Reshaping a minibinder against a Sel1 repeat protein

A tryptophan sits on one of the helices of our target, a Sel1 repeat family protein from Endonucleobacter, offering both a broad aromatic face and a hydrogen bond donor. Around it lie leucines, isoleucines and tyrosines, along with polar and charged side chains. The partner for this site is a helical minibinder of 65 residues. All structures here are computer models, and the effects on binding are estimates drawn from them that no experiment has checked.

The target sequence, which may be one domain of the full protein, is: MVHIKTYFSYALIALLLSSTNSIFCEALEKSPTVKSAVNPSKTILEQITKQLNDKEAKVDLKKSILLLQSLADNGSTEAMLWLGRIYRDVLDESDRDAKKAFSYFKQAGGKEGKNYEAQYELGKAYFYGEGTDRNLISAFLWTSLSLQKNTPVQEKAREQVENLKGMLTDEQLKYAYQLVDNISSLYLSQ

The starting binder is: MTALELLDLIYAIADFFGDEELEEEVDRVRREYAGASPGERERIRQYLLRKAVEVLREAIAEARQ

Modelled complex:
Amino acid sequence: MVHIKTYFSYALIALLLSSTNSIFCEALEKSPTVKSAVNPSKTILEQITKQLNDKEAKVDLKKSILLLQSLADNGSTEAMLWLGRIYRDVLDESDRDAKKAFSYFKQAGGKEGKNYEAQYELGKAYFYGEGTDRNLISAFLWTSLSLQKNTPVQEKAREQVENLKGMLTDEQLKYAYQLVDNISSLYLSQ
Amino acid sequence: MTALELLDLIYAIADFFGDEELEEEVDRVRREYAGASPGERERIRQYLLRKAVEVLREAIAEARQ
């Protein structure tokens, strides 16, 4: 039953991103609900992420990656975030790629993407040295930046900042706080 | 701050701004530091201290405008 619902939702998403997308997307955009609530790309992304969060769903990860890559190529930072998570810990261990995961988190959370949830994941990558060299100052800065907005991971982000305060020296914290206080405005939506 | 701590600080600033050239420079200096004599390591640390102040000052100035 879950697999049938998953395939149906996935097939719809694939259809929206395939050769029929212009006509089908146009019909969705003309719907009063779609026009007033969300664009079709956001709806597709929500369907993919719902399937990825369903522990009982059998997801075709190769097709999900292709769909998410298309969305990421068109500027979706949430798609970049989920690609990072897929390469970090959703794929089978032999197919995981921590460096690719880090690159997607940096793309999503960095200067151009500014995705707050991805900034937490980037900080976590620096905290553990996953796909990058460990850097506790970078972990502190990116995790603190992620806390400028409420996210599903904000409690974890707060806990990570408290842990980092205990691991950094007073002098390191002085510069890290000065950076966060002065630079964080560059990572707000203007 | 030690040279390694200064390298981490400069890298963190470069990473915030997406300054890949500075990130690569940090990596080069880190490798140079690892192979350096004690006298060279102190000279590198003094350079990094000045660089960290410069990079931080520039970051703050950009944020204000």
């Amino acid at each position: 039953m879950v697999h049938i619902k998953t395939y149906f939702s996935y097939a719809l998403i694939a259809l929206l991103l395939s050769s029929t997308n212009s006509i089908f997307c146009e019909a969705l955009e003309k719907s009063p609900t779609v026009k007033s609530a969300v664009n079709p790309s956001k709806t597709i992304l929500e369907q993919i992420t719902k399937q990825l969060n369903d522990k009982e769903a059998k997801v075709d990860l190769k097709k999900s990656i292709l769909l998410l890559q298309s969305l990421a190529d068109n500027g979706s930072t949430e798609a970049m975030l989920w690609l990072g998570r897929i390469y970090r810990d959703v794929l089978d261990e032999s197919d995981r790629d921590a460096k690719k995961a880090f690159s997607y988190f940096k793309q999503a959370g960095g200067k151009e993407g500014k995705n707050y949830e991805a900034q937490y994941e980037l900080g976590k990558a620096y905290f553990y040295g996953e796909g990058t060299d460990r850097n506790l100052i970078s972990a502190f800065l990116w995790t603190s930046l992620s806390l400028q907005k409420n996210t599903p991971v904000q409690e974890k982000a707060r806990e990570q900042v408290e842990n980092l305060k205990g691991m950094l020296t007073d002098e390191q914290l002085k510069y890290a706080y000065q950076l966060v206080d002065n630079i964080s405005s560059l990572y707000l939506s203007q | 701050m030690t040279a390694l701590e200064l390298l981490d600080l400069i890298y963190a600033i470069a990473d915030f701004f997406g300054d890949e050239e500075l990130e690569e420079e940090v990596d080069r200096v880190r490798r140079e530091y690892a192979g350096a004599s004690p006298g060279e390591r102190e000279r590198i640390r003094q350079y990094l201290l000045r660089k960290a102040v410069e990079v931080l000052r520039e970051a703050i100035a950009e944020a204000r405008q």

In the starting model, the binder's first helix does most of the touching. Its Asp15 and Phe16 meet the tryptophan, target Trp142, while its Leu9 and Ile13 reach target Tyr175 and Leu179, respectively. The binder's third helix runs along the target from Tyr175 to Leu186. In each round a script makes one substitution in the template, meaning the best design so far, and the variant is compared with that template.

We begin with Ile13Leu, which is predicted to destabilize the complex considerably. In the binder's first helix, both the old isoleucine and the new leucine rest against target Leu179, so the contacts do not explain the loss. The two side chains have the same atoms, but isoleucine branches next to the backbone and leucine one carbon farther out. That difference in shape may matter in a snug space. The starting design remains the template.

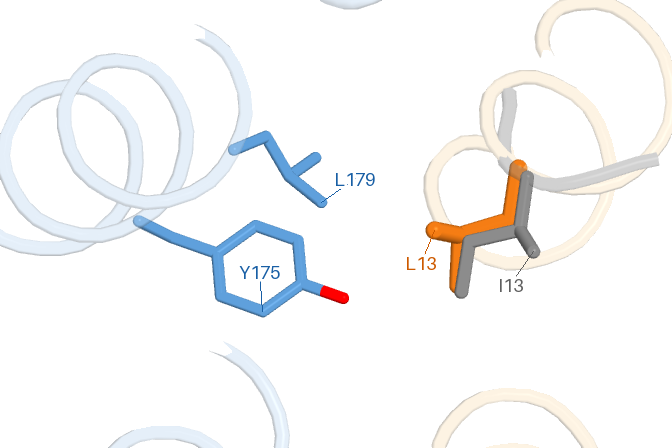
Ile13Leu beside target Tyr175 and Leu179, with the old binder laid onto the new pose, the old side chain in gray, the new one in orange and target residues in blue. The close-ups each come from a single predicted structure, whose polar contacts are dashed; a bond that most other predictions lack is treated as absent in the text.

With Leu56Phe, in the third helix, the binder is predicted to bind more tightly. The leucine lies against target Tyr175 and Leu179, and the phenylalanine keeps both while also reaching Gln178. A larger, flat ring plausibly covers more of this mostly nonpolar stretch, and it suits an aromatic neighbor such as tyrosine. Binder Ala63 loses touch with target Leu186, but the balance is favorable, and Phe56 becomes part of the template.

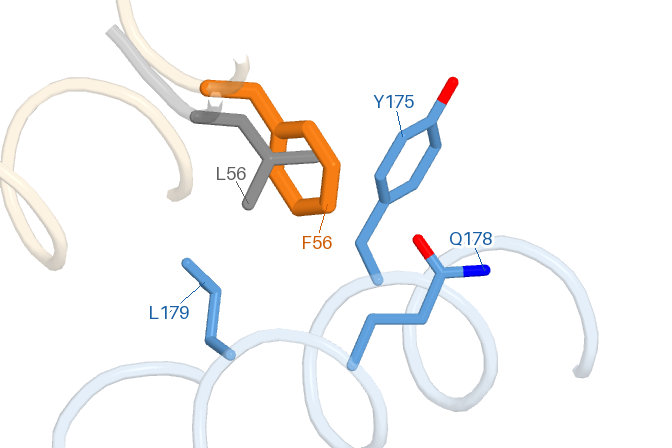
Leu56Phe with target Tyr175, Gln178 and Leu179.

At the same position, Phe56Ser is predicted to destabilize the complex. Where the ring spans target Tyr175, Gln178 and Leu179, the small polar serine holds no lasting contact with the target. Binder Ala63 regains Leu186, which apparently cannot make up for the surface left uncovered. The template keeps Phe56.

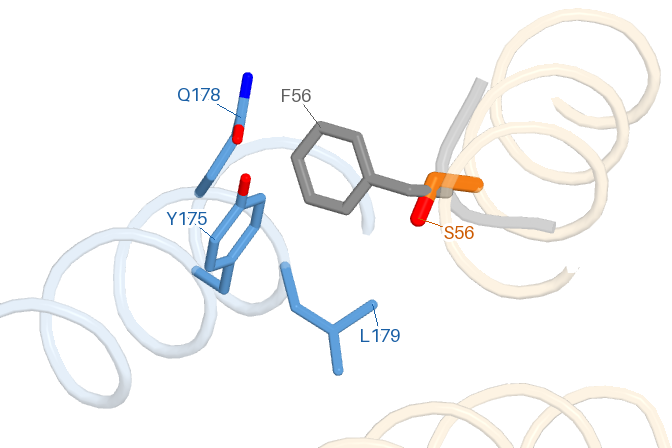
Phe56Ser with target Tyr175, Gln178 and Leu179.

Back in the first helix, the Ile13Ala variant is predicted to bind more weakly. Alanine still touches target Leu179, as isoleucine does, though a lone methyl group presumably fills less of the space. Size cannot be the whole story, since the full-sized leucine also fares badly here. The two results together suggest that isoleucine's particular shape fits this spot, and it stays.

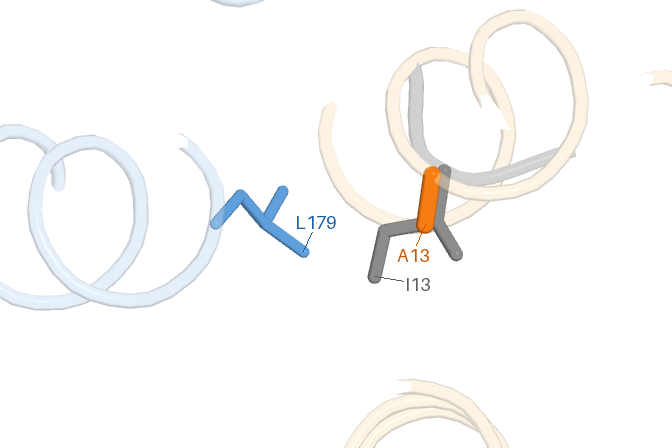
Ile13Ala with target Leu179.

Next comes Ile60Gln in the third helix, and the prediction is for weaker binding. Either side chain leans on target Asn182. An amide might seem a natural partner for asparagine, but the glutamine gains no hydrogen bond in the model. It may simply give up nonpolar packing for nothing in return, although the unchanged contact leaves the cause uncertain. Ile60 is retained.

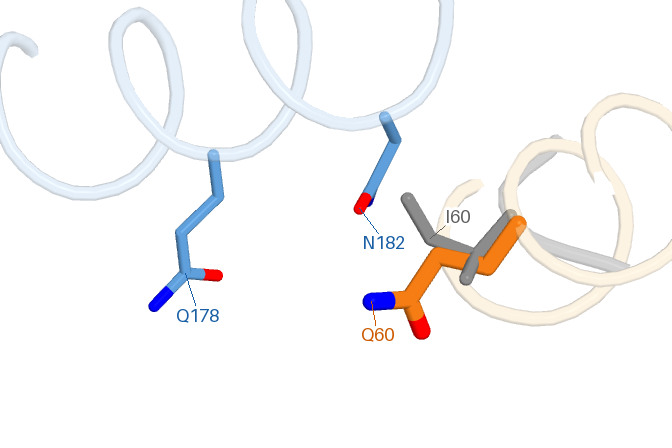
Ile60Gln near target Gln178 and Asn182.

Leu9Arg, in the first helix, leaves predicted binding about where it was. The leucine sits against target Ile137 and Tyr175. The arginine keeps Tyr175, lets go of Ile137 and forms a salt bridge with Glu171. Other contacts rearrange too. Binder Glu5 and Tyr11 gain hydrogen bonds to target Gln172 and Tyr126, respectively, and binder Phe16 trades Trp142 for Leu186, while binder Met1 comes away from Glu171 and Tyr175. The gains and losses seem to cancel, so a new salt bridge is not by itself an improvement. The template keeps Leu9.

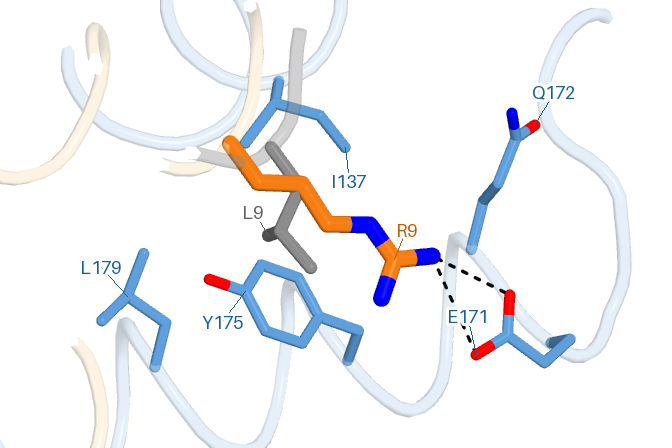
Leu9Arg among target Ile137, Glu171, Gln172, Tyr175 and Leu179.

The substitution Phe16Asp is predicted to destabilize the complex severely. In the template, this first-helix phenylalanine is surrounded by target Leu141, Trp142, Leu145, Ile183 and Tyr187, and it also makes a hydrogen bond to Tyr187 involving the backbone. With aspartate, the model finds no reliable placement for the binder, so there are no new contacts to read. The likely trouble is the cost of taking a charged carboxylate out of water and putting it among greasy side chains. The variant is set aside.

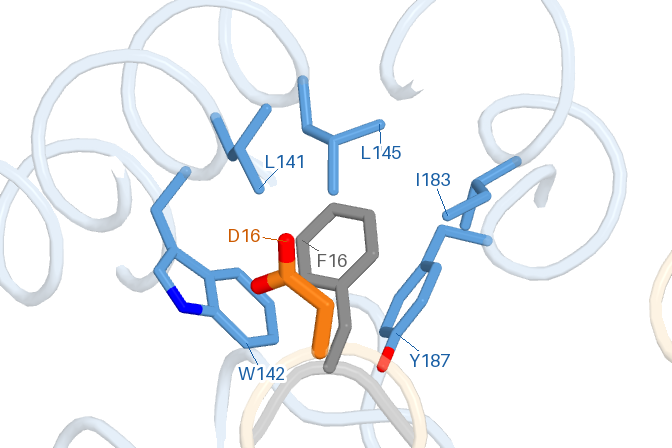
Phe16Asp laid onto the earlier design's pose, with target Leu141, Trp142, Leu145, Ile183 and Tyr187.

The following round tries Phe16Val, which is predicted to stabilize the complex. Valine still nestles against target Leu141, Trp142 and Ile183 and preserves the backbone hydrogen bond with Tyr187, but it gives up the ring's packing against Leu145 and Tyr187. Those lost contacts do not explain a gain. One possibility is that phenylalanine is a little crowded here and a compact side chain seats more easily. Read alongside the aspartate result, this suggests that the pocket needs nonpolar character more than bulk. Val16 joins Phe56 in the template.

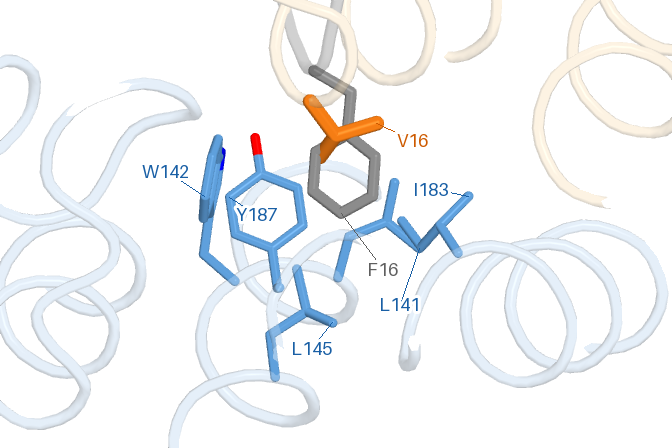
Phe16Val with target Leu141, Trp142, Leu145, Ile183 and Tyr187.

One position earlier, Asp15Leu is predicted to bind far more weakly. The binder's aspartate forms a salt bridge with target Lys106 and hydrogen bonds with Tyr126 and Trp142. Leucine touches the same residues but can make none of those polar interactions. The binder also shifts on the target: its Glu5 picks up Tyr175, its Met1 leaves Glu171 and its Asp8 changes how it meets Asn135. The lysine's amine, the tyrosine's hydroxyl and the tryptophan's ring NH are all donors, and they probably need an acceptor facing them. Asp15 stays.

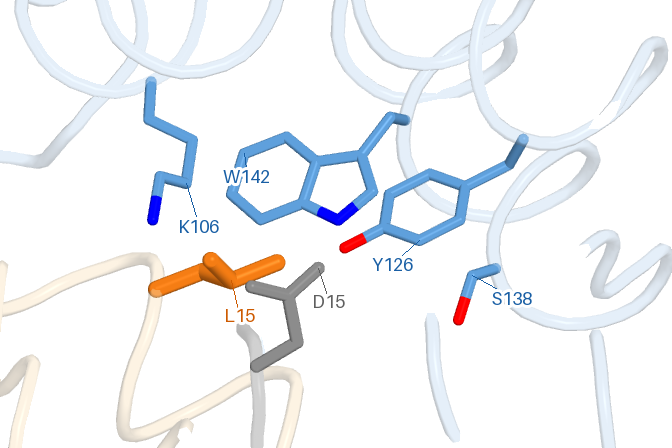
Asp15Leu with target Lys106, Tyr126, Ser138 and Trp142.

For Asp15Phe, the prediction is likewise a strongly destabilized complex. The aspartate's links to target Lys106, Tyr126 and Trp142 give way to a model with no trustworthy binding orientation. A ring might look well matched to aromatic neighbors, but like leucine it cannot stand in for a carboxylate, and its size may add to the problem. The template is unchanged.

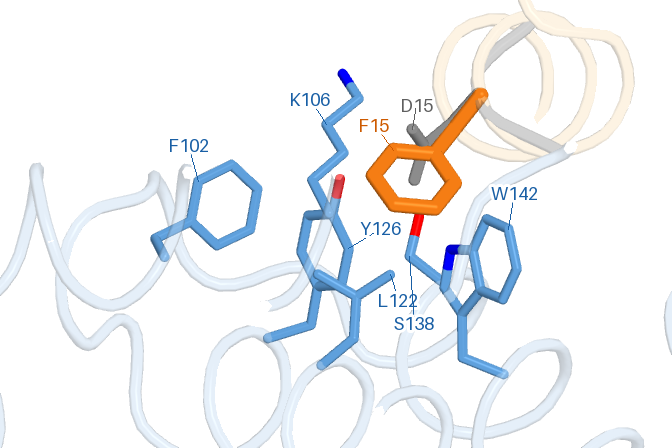
Asp15Phe laid onto the earlier design's pose, with target Phe102, Lys106, Leu122, Tyr126, Ser138 and Trp142.

Tyr11Phe makes essentially no difference to the predicted stability of the complex. Removing the hydroxyl from this first-helix residue removes its hydrogen bond to target Tyr126, while the ring still lies against that tyrosine. The bond therefore seems to add little, perhaps because water can serve as a partner just as well. With nothing gained, Tyr11 remains.

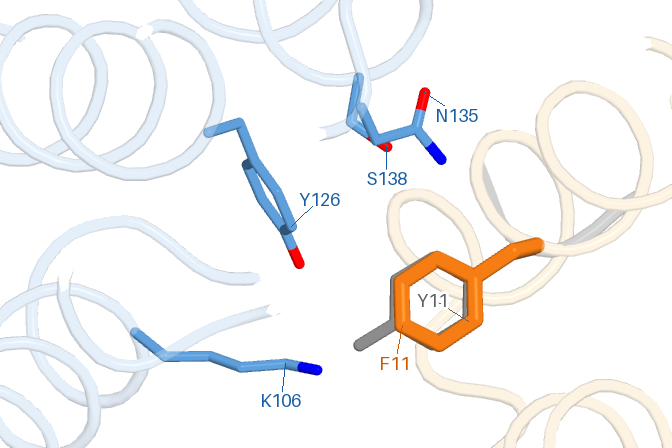
Tyr11Phe near target Lys106, Tyr126, Asn135 and Ser138.

In the binder's second helix, Glu23Met is predicted to bind about as tightly as the template. The glutamate forms a salt bridge with target Lys106, which methionine only grazes. Meanwhile binder Asp27 comes close to the similarly charged target Asp133, and binder Asp15 loses its packing against Tyr126. The Glu23 bridge appears dispensable, possibly because Asp15 still pairs with the same lysine. The substitution is not carried forward.

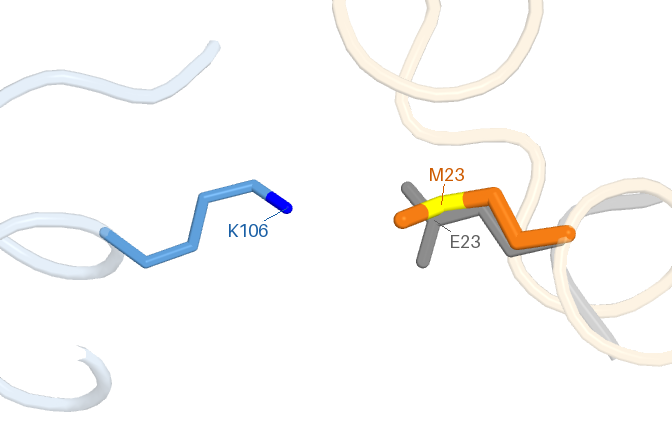
Glu23Met with target Lys106.

Arg64Asn, at the end of the third helix, is also neutral for predicted binding. Both the long, charged arginine and the short, uncharged asparagine hydrogen bond to target Asn182, which suggests that neither length nor charge is important here. Elsewhere, binder Glu5 touches target Gln172, and binder Asp27 again approaches the like charge of target Asp133. The template keeps Arg64.

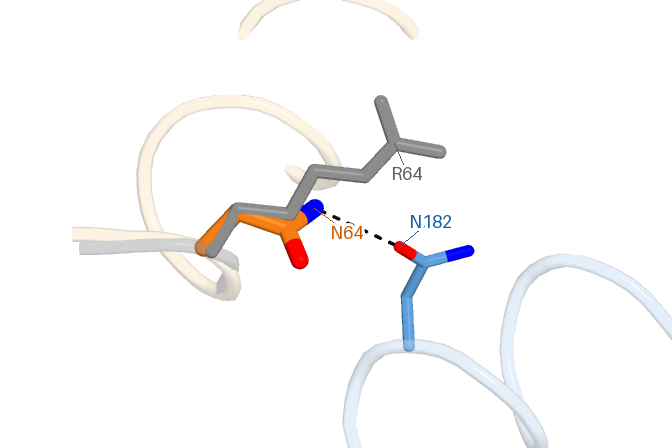
Arg64Asn with target Asn182.

With Asp8Asn in the first helix, the complex is predicted to be about as stable as before. Aspartate and asparagine each rest against Asn135, in a target loop, and each makes a hydrogen bond to it involving the backbone. Since the two have nearly the same shape, the result implies that the negative charge contributes little at this position. Asp8 is left in place.

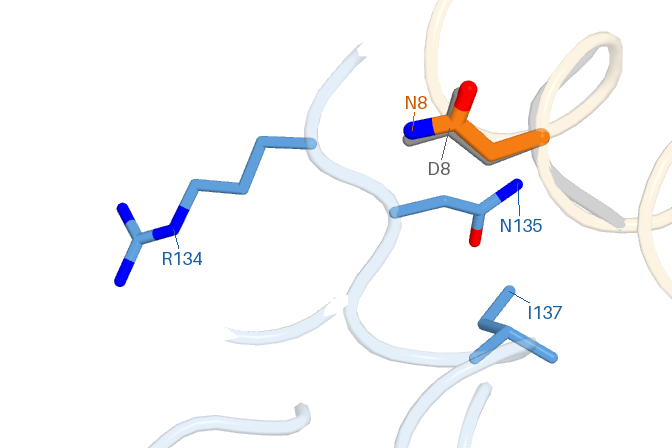
Asp8Asn near target Arg134, Asn135 and Ile137.

Returning to the third helix, Phe56Ala is predicted to bind much more weakly. The ring's contacts with target Tyr175, Gln178 and Leu179 disappear, and alanine has no consistent hold on the target. Binder Glu5 gains a contact with Gln172, while binder Ala63 loses one with Asn182. Both small residues tried here fall short, one polar and one nonpolar, so this position appears to need enough bulk to reach the target. Phe56 stays.

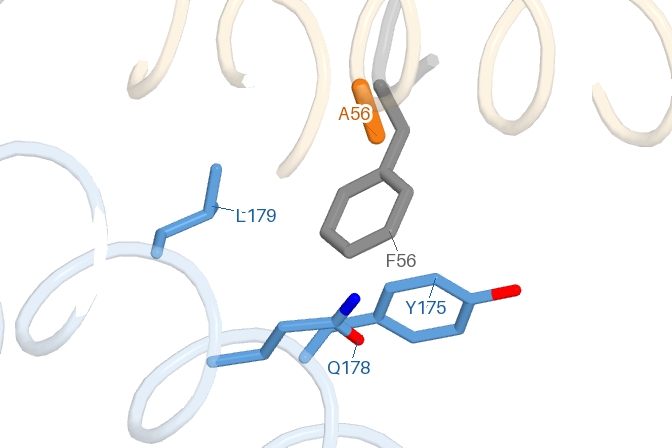
Phe56Ala with target Tyr175, Gln178 and Leu179.

The best design overall carries Leu56Phe and Phe16Val. It is predicted to bind far more tightly than the starting binder, and its interface is modeled with confidence.

Its sequence is: MTALELLDLIYAIADVFGDEELEEEVDRVRREYAGASPGERERIRQYLLRKAVEVFREAIAEARQ

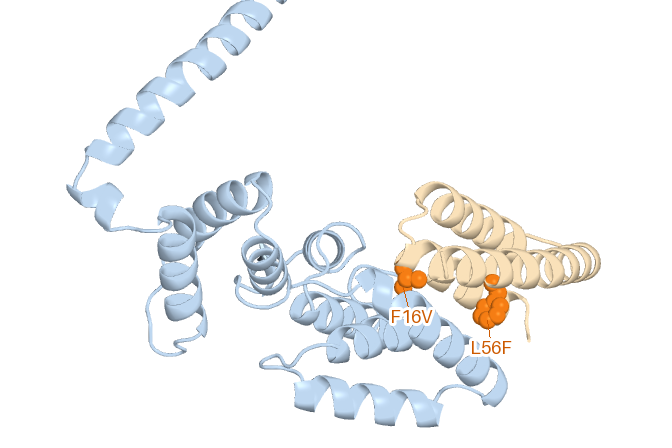
The whole final complex, with the target in pale blue, the binder in pale orange and the side chains that differ from the start, Val16 and Phe56, as orange spheres.

For this target, the predictions favor a polar anchor flanked by well-fitted nonpolar side chains. The anchor is an aspartate at binder position 15, facing target Lys106, Tyr126 and Trp142. Position 16 does best with a compact hydrophobic residue, valine, against target Leu141, Trp142 and Ile183, whereas position 56 does best with a large ring across target Tyr175, Gln178 and Leu179. Isoleucine is preferred at position 13, against target Leu179, and at position 60, against target Asn182. Binder positions 8, 9, 11, 23 and 64 each tolerate the one alternative tried, without benefit. The changes the models argue against are a hydrophobic replacement at 15, a negative charge at 16, a small side chain at 56, glutamine at 60, and either shrinking or reshaping the isoleucine at 13.